Interviewer: The target is a cytidyltransferase-like domain-containing protein from the Parcubacteria group.

Target sequence: MDHFGVPVVTLEEFARLRPTLGTIVAASGGFDPIHPGHISLFQEAKKLGDTLVVVVNGDAFLRVKKGRPFLNLETRCQIVSAIRGVDFVVPFEIENDPSICGALEKLRPHIYAKSGQWTHINPPPELKVCEREGINIVYDVGAPKRWSSSEFLKNWEDYKKDII

Starting minibinder: GELERIEAELQERKDDAARAKELSDEGKLSEAMRLIILNMAATAIDQFEFYQVIEGKPPTELSISLEKQFFELLGESLKLYDEIEAKRKAAQ

A model of the two together, with the target as the first chain:
Amino acid sequence: MDHFGVPVVTLEEFARLRPTLGTIVAASGGFDPIHPGHISLFQEAKKLGDTLVVVVNGDAFLRVKKGRPFLNLETRCQIVSAIRGVDFVVPFEIENDPSICGALEKLRPHIYAKSGQWTHINPPPELKVCEREGINIVYDVGAPKRWSSSEFLKNWEDYKKDII
Amino acid sequence: GELERIEAELQERKDDAARAKELSDEGKLSEAMRLIILNMAATAIDQFEFYQVIEGKPPTELSISLEKQFFELLGESLKLYDEIEAKRKAAQ
């Protein structure tokens, strides 16, 4: 697939670049489809450091969470690579694990930026790896949650049923 | 108003989807794929904005029509996306 936007790199490629990147901020998600809350997250996360790397979860993550992907991983990475504020995109897929713990262990960002749906009471599954690796989790990054990719996809499925 | 602005944005998305189809028919598959992928993302963003604008409001003829038009464009765009990808694979 043709590449456009900022680099889409492997975990290994990013790790080799890491010493040159200053303060690294990571954000993550499925982005299927992307919504304004994701864009707000990226713009505000970028302000927290020198380099924003966005980890895009693989299709297995989406099947566990949402049942099926709307767009495949490669396409979702290309879209994210075109969004202002993003410096690198890293696809990440592990069968049967919807978290990005393995990616964070290799990326070793200084900051892991989370949107407002996550709190100390409802922490992300990556909390333990962040504590172990010294990664600072920053909560409430970006606009308050008003959008849901899952709800969008449900509406799309309902529309398709109504036209049949 | 806000719905008329969204309607104008949707028309731009329709025009760009038609342009992606033209590029595909001309054999400019890389350009066609780039445009349709980015246009699908932009269309989804506009549709999320549409839902925010109509939240808590009773349906109108315009809001019902716009939601239908958004989904029609996304369906057509996904079909075009698949067609372009098939053409790219056949050219390898």
């Amino acid at each position: 697939m043709d590449h456009f936007g900022v680099p889409v790199v492997t975990l290994e490629e990013f790790a080799r670049l890491r010493p040159t990147l200053g303060t690294i901020v990571a954000a993550s998600g499925g982005f299927d489809p992307i919504h304004p809350g994701h864009i707000s997250l990226f713009q505000e996360a970028k302000k927290l450091g020198d380099t924003l790397v966005v980890v895009v979860n693989g299709d297995a993550f989406l099947r566990v969470k949402k049942g099926r992907p709307f767009l495949n991983l490669e396409t979702r990475c290309q879209i994210v690579s075109a969004i202002r504020g993003v410096d690198f995109v890293v696809p990440f897929e592990i069968e049967n694990d919807p978290s990005i713990c393995g990616a964070l262990e290799k990326l070793r960002p200084h900051i892991y930026a989370k949107s407002g749906q996550w709190t100390h009471i409802n922490p992300p599954p990556e909390l333990k790896v962040c504590e172990r690796e010294g990664i600072n989790i920053v909560y409430d990054v970006g606009a308050p949650k008003r959008w849901s990719s899952s709800e969008f996809l449900k509406n799309w499925e309902d529309y398709k049923k109504d036209i049949i | 108003g806000e719905l008329e602005r969204i309607e104008a944005e949707l028309q731009e998305r329709k025009d760009d989807a038609a342009r992606a189809k033209e590029l595909s028919d001309e054999g400019k598959l890389s350009e066609a794929m780039r445009l349709i992928i980015l246009n699908m993302a932009a269309t989804a963003i506009d549709q999320f904005e549409f839902y925010q604008v109509i939240e808590g409001k009773p349906p109108t003829e315009l809001s019902i029509s716009l939601e239908k038009q958004f989904f029609e464009l996304l369906g057509e765009s996904l079909k075009l996306y698949d067609e372009i990808e098939a053409k790219r694979k056949a050219a390898q």

How does it sit?

Designer: The binder's second helix lies along target F4, I79, P36 and W147, and its third meets target N72, F152 and W156. All structures and binding changes here are computed, not measured.

Interviewer: Binder E85, in the third helix, has no stable target contact. What is expected of E85Y?

Designer: Binding is predicted to be much weaker. The variant cannot be placed reliably on the target, and the contacts don't explain why.

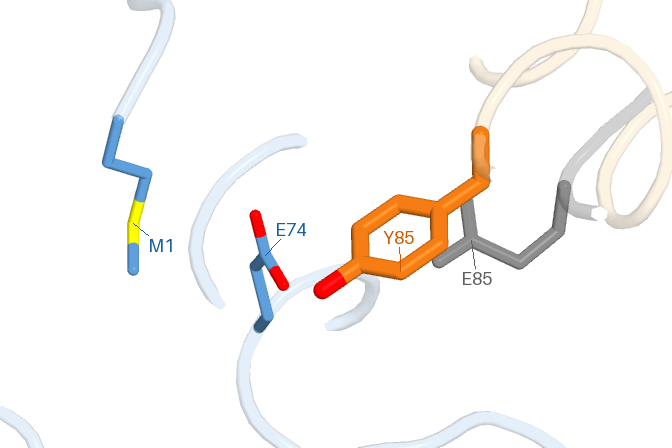
E85Y near target M1 and E74, with the old side chain gray, the new one orange and target residues blue. Throughout, dashed lines are the polar contacts of just the one model drawn; the discussion ignores those that don't recur across predictions.

Interviewer: Binder F71, on the same helix, rests against target N155, W156 and Y159. What does F71K do?

Designer: It sharply impairs predicted binding, leaving the placement uncertain. A charged, flexible lysine probably makes a poor partner for those aromatic rings.

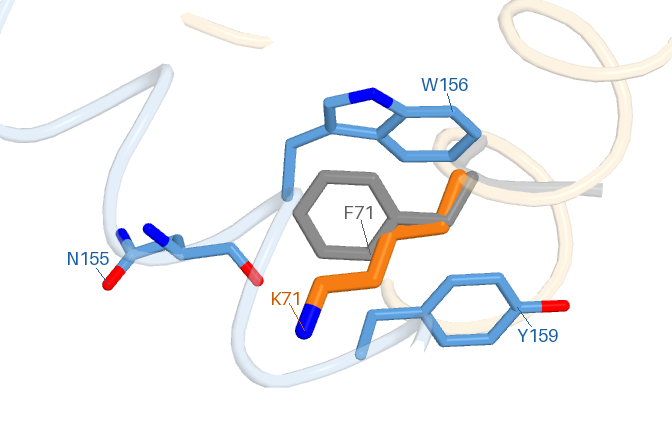
F71K overlaid on the earlier pose, with target N155, W156 and Y159.

Interviewer: Binder F48, in the second helix, touches target P33, H35, P36, W147, S148 and F152. Is F48L predicted to bind more tightly?

Designer: No, far less tightly in the prediction, with no dependable pose. Leucine is hydrophobic too, but may lack the flat face this site needs.

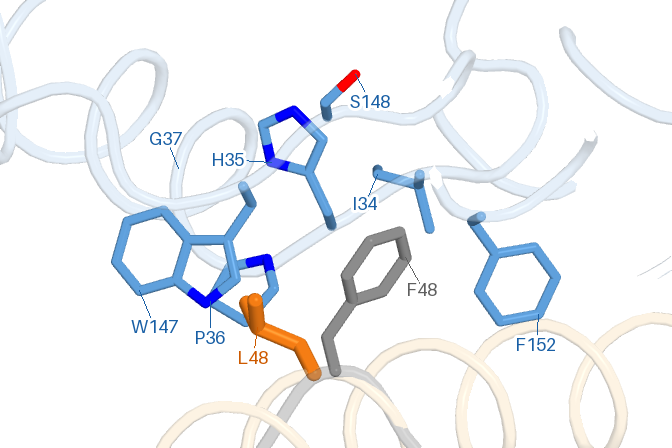
F48L overlaid on the earlier pose, with target H35, P36, W147 and F152.

Interviewer: Nearby, binder A41 touches target I79. What is the outlook for A41G?

Designer: Expected binding drops steeply, and there is no clear placement. Glycine removes the contacting methyl group and may loosen the helix.

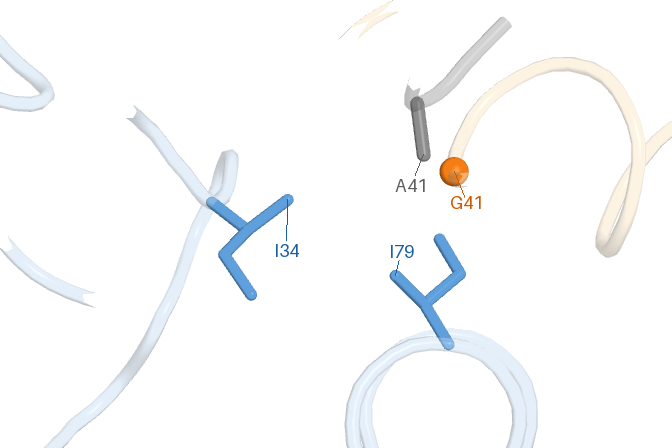
A41G with target I34 and I79.

Interviewer: Binder I45 meets target I34, H35, P36 and I39, and F71 still meets N155, W156 and Y159. What do I45L and F71P do together?

Designer: They greatly impair predicted binding, and no trustworthy pose emerges. Proline removes an aromatic ring and tends to break helices, but neither edit is isolated.

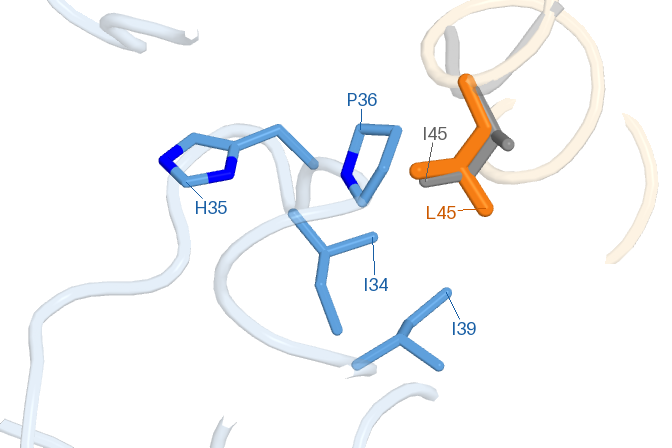
I45L overlaid on the earlier pose, with target I34, H35, P36 and I39.

Interviewer: Binder A41 sits against target I79, and Q47 against target F152. Does A41K with Q47R tighten predicted binding?

Designer: No, it is predicted to be far weaker, with the placement unresolved. Both edits bring long, charged side chains to hydrophobic partners, so either could be responsible.

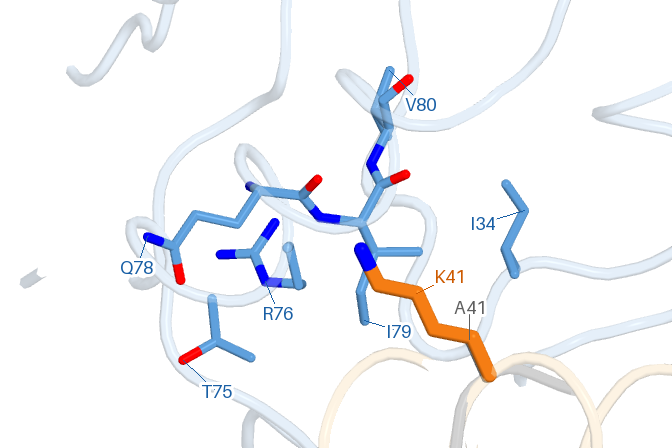
A41K overlaid on the earlier pose, with target I34, T75, Q78 and I79.

Interviewer: Back to binder F48, beside target P36 and W147. What is expected of F48A?

Designer: A large loss in predicted binding, without a reliable pose. As with leucine, the missing ring is the probable cause.

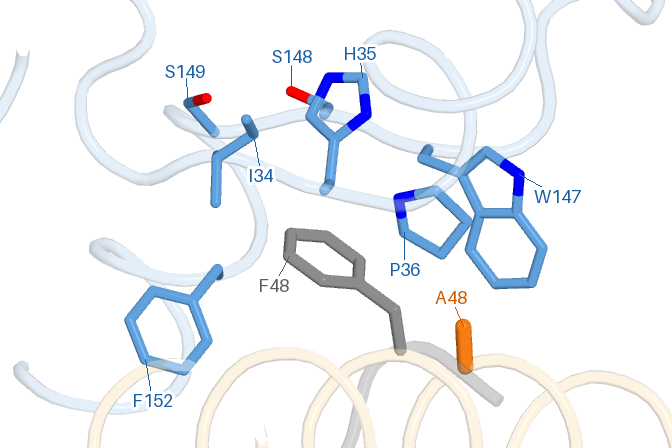
F48A with target H35, P36, W147 and F152.

Interviewer: In the binder's third helix, E72 grazes target Y159, and L78 touches target F70 and W156. What do E72D and L78I do?

Designer: They impair predicted binding. D72 gains a hydrogen bond to Y159 and I78 keeps leucine's partners, but binder I45 leaves target H35 and binder Q52 loses its hydrogen bond to target W147. Both new residues suit helices less well, which may contribute. The starting sequence remains the working design.

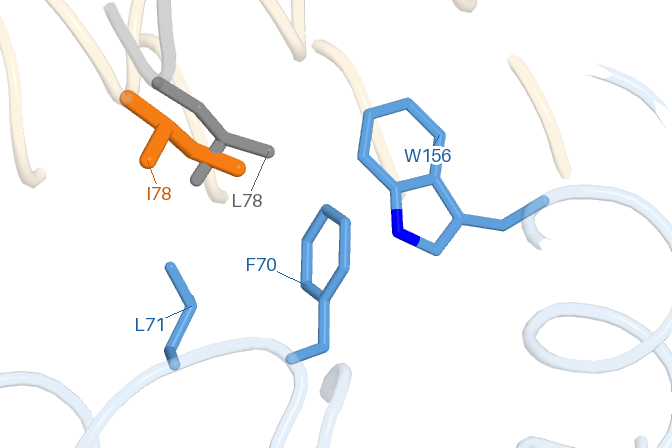
L78I with target F70, L71 and W156.

Interviewer: Binder F48 still lies among target H35, P36, W147 and F152. Is F48Y expected to bind more tightly?

Designer: Yes, according to the prediction, so it becomes the working design. The pose shifts, and Y48 meets target P36, I39, S40 and W147. Binder I37 gains target Q78 and binder M40 gains target I79, while binder A41 leaves I79. Tyrosine keeps the ring, and its hydroxyl may suit the polar surroundings of S40.

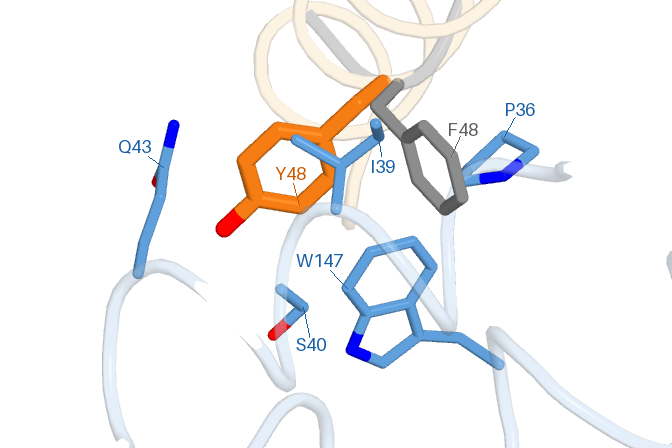
F48Y with the earlier binder overlaid on the variant's pose, beside target P36, I39, S40 and W147.

Interviewer: Binder A44 now touches target I34 and I39, while E72 grazes target Y159. What is the outlook for A44E with E72Y?

Designer: Predicted binding falls far below that of the working design. E44 adds target H35 and Y72 reaches target K160 and I163, but binder E55 loses a salt bridge to target R146. Burying a charge between isoleucines may be costly, though the edits can't be separated.

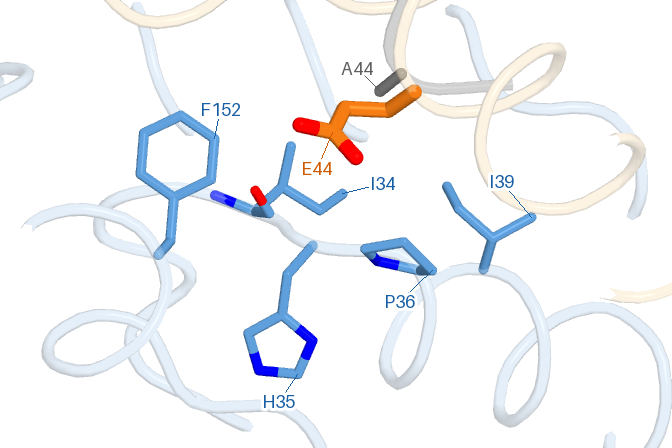
A44E with target I34, H35, P36 and I39.

Interviewer: Binder E55, in a loop, makes that salt bridge and touches target W147, while E85 skims target N72. What do E55Q and E85R do?

Designer: They leave predicted binding about unchanged and aren't kept. Q55 has no lasting target contact, and R85 still only skims N72. The salt bridge seems dispensable, although new contacts, such as binder R34's hydrogen bond to the backbone of target H3, may compensate.

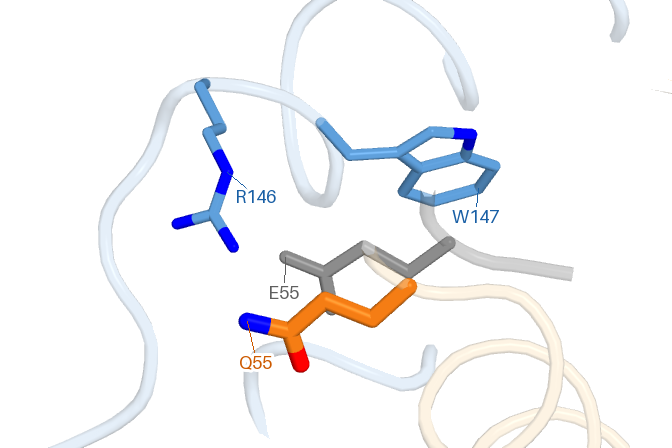
E55Q with target R146 and W147.

Interviewer: Binder Y81, in the third helix, rests against target L71 and T75 and hydrogen-bonds to N72's side chain and backbone. Is Y81F predicted to bind more tightly?

Designer: No, far less tightly in the model. The ring still meets L71 and T75, but the bonds to N72 disappear with the hydroxyl, which probably anchors this end of the helix.

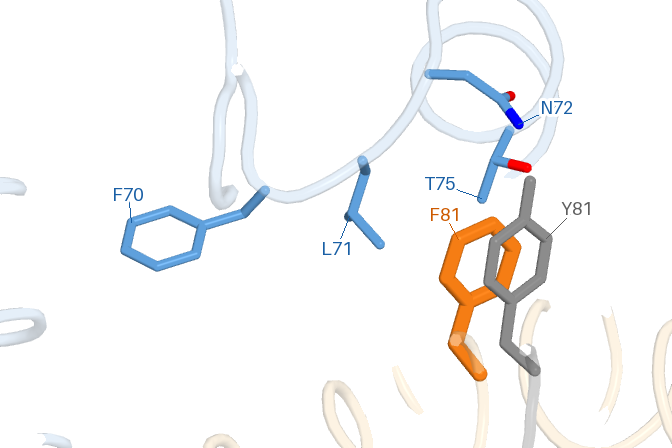
Y81F with target L71, N72 and T75.

Interviewer: In the binder's second helix, I45 now only brushes target I39, and Q47 touches target P36 and F152. What is expected of I45E with Q47W?

Designer: Binding is predicted to improve, and both edits join F48Y in the working design. E45 lies against target I39, I83 and R84, forming a salt bridge with R84 and a hydrogen bond to its backbone. W47 offers P36 and F152 a broad ring. Binder Y48 also gains a hydrogen bond to target S40, and binder A41 meets target I79 and A82. Either edit, or both, could account for the gain.

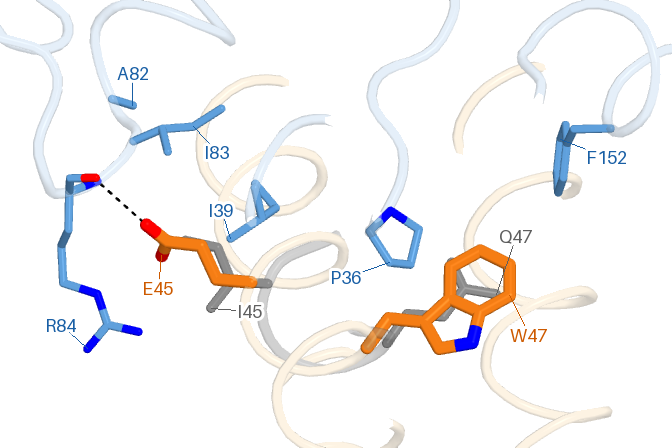
I45E and Q47W with target P36, I39, I83, R84 and F152.

Interviewer: With binder A41 against target I79 and A82, what does A41M do?

Designer: It greatly impairs predicted binding. M41 reaches target I83 as well, but binder I37, M40 and E45 lose target Q78, I79 and I83, respectively. Methionine probably crowds its neighbours away. Taken with glycine, this suggests that alanine's size fits here.

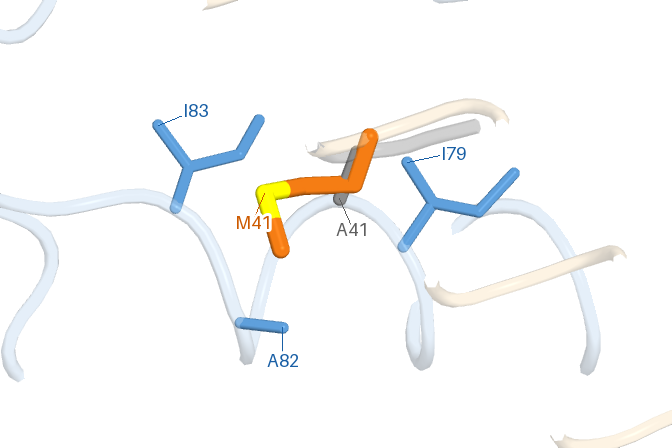
A41M with target I79, A82 and I83.

Interviewer: Binder Y51 touches target P36 and W147, and binder E76 touches target W156. Is Y51F with E76D expected to bind more tightly?

Designer: No, about as tightly in the prediction, so neither is kept. F51 holds the same partners, suggesting that the hydroxyl matters little, while the shorter D76 hardly reaches W156.

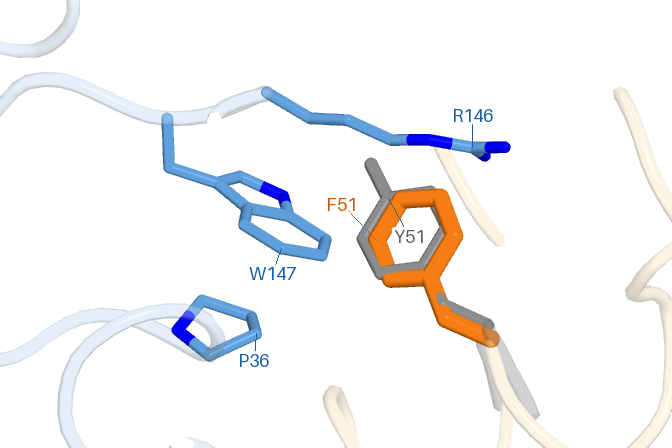
Y51F with target P36, R146 and W147.

Interviewer: Which design comes out best overall?

Designer: The one carrying I45E, Q47W and F48Y. It is predicted to bind far better than the start, and its interface is modelled with confidence.

Final sequence: GELERIEAELQERKDDAARAKELSDEGKLSEAMRLIILNMAATAEDWYEFYQVIEGKPPTELSISLEKQFFELLGESLKLYDEIEAKRKAAQ

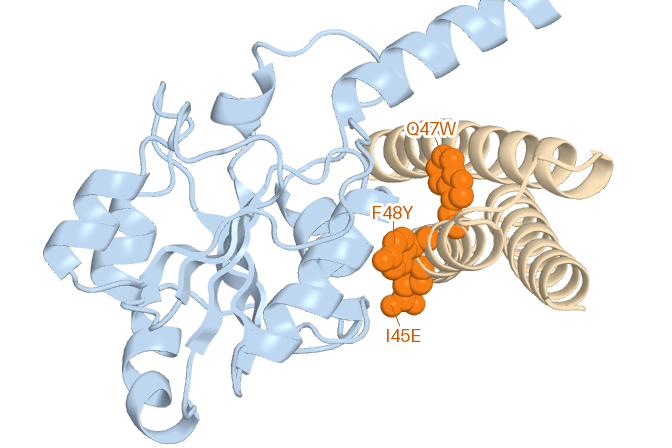
The final complex, with the target pale blue, the binder pale orange and side chains that differ from the start as orange spheres.

Interviewer: What does this target want from a binder?

Designer: The predictions favor aromatic rings around target P36, especially tyrosine at binder 48, within reach of target S40. Tryptophan at binder 47 and glutamate at 45, facing target R84, are favored as a pair, while binder 51 appears to accept phenylalanine or tyrosine. Alanine suits binder 41, against target I79, and probably 44. On the third helix, the predictions favor phenylalanine at binder 71, against target W156 and Y159, and tyrosine at 81, bonding to target N72.

They argue against losing the rings at binder 48 or 71, removing the hydroxyl at 81, changing the size of 41 or putting tyrosine at 85. Charges against the hydrophobic patches and proline within a helix also look unfavorable.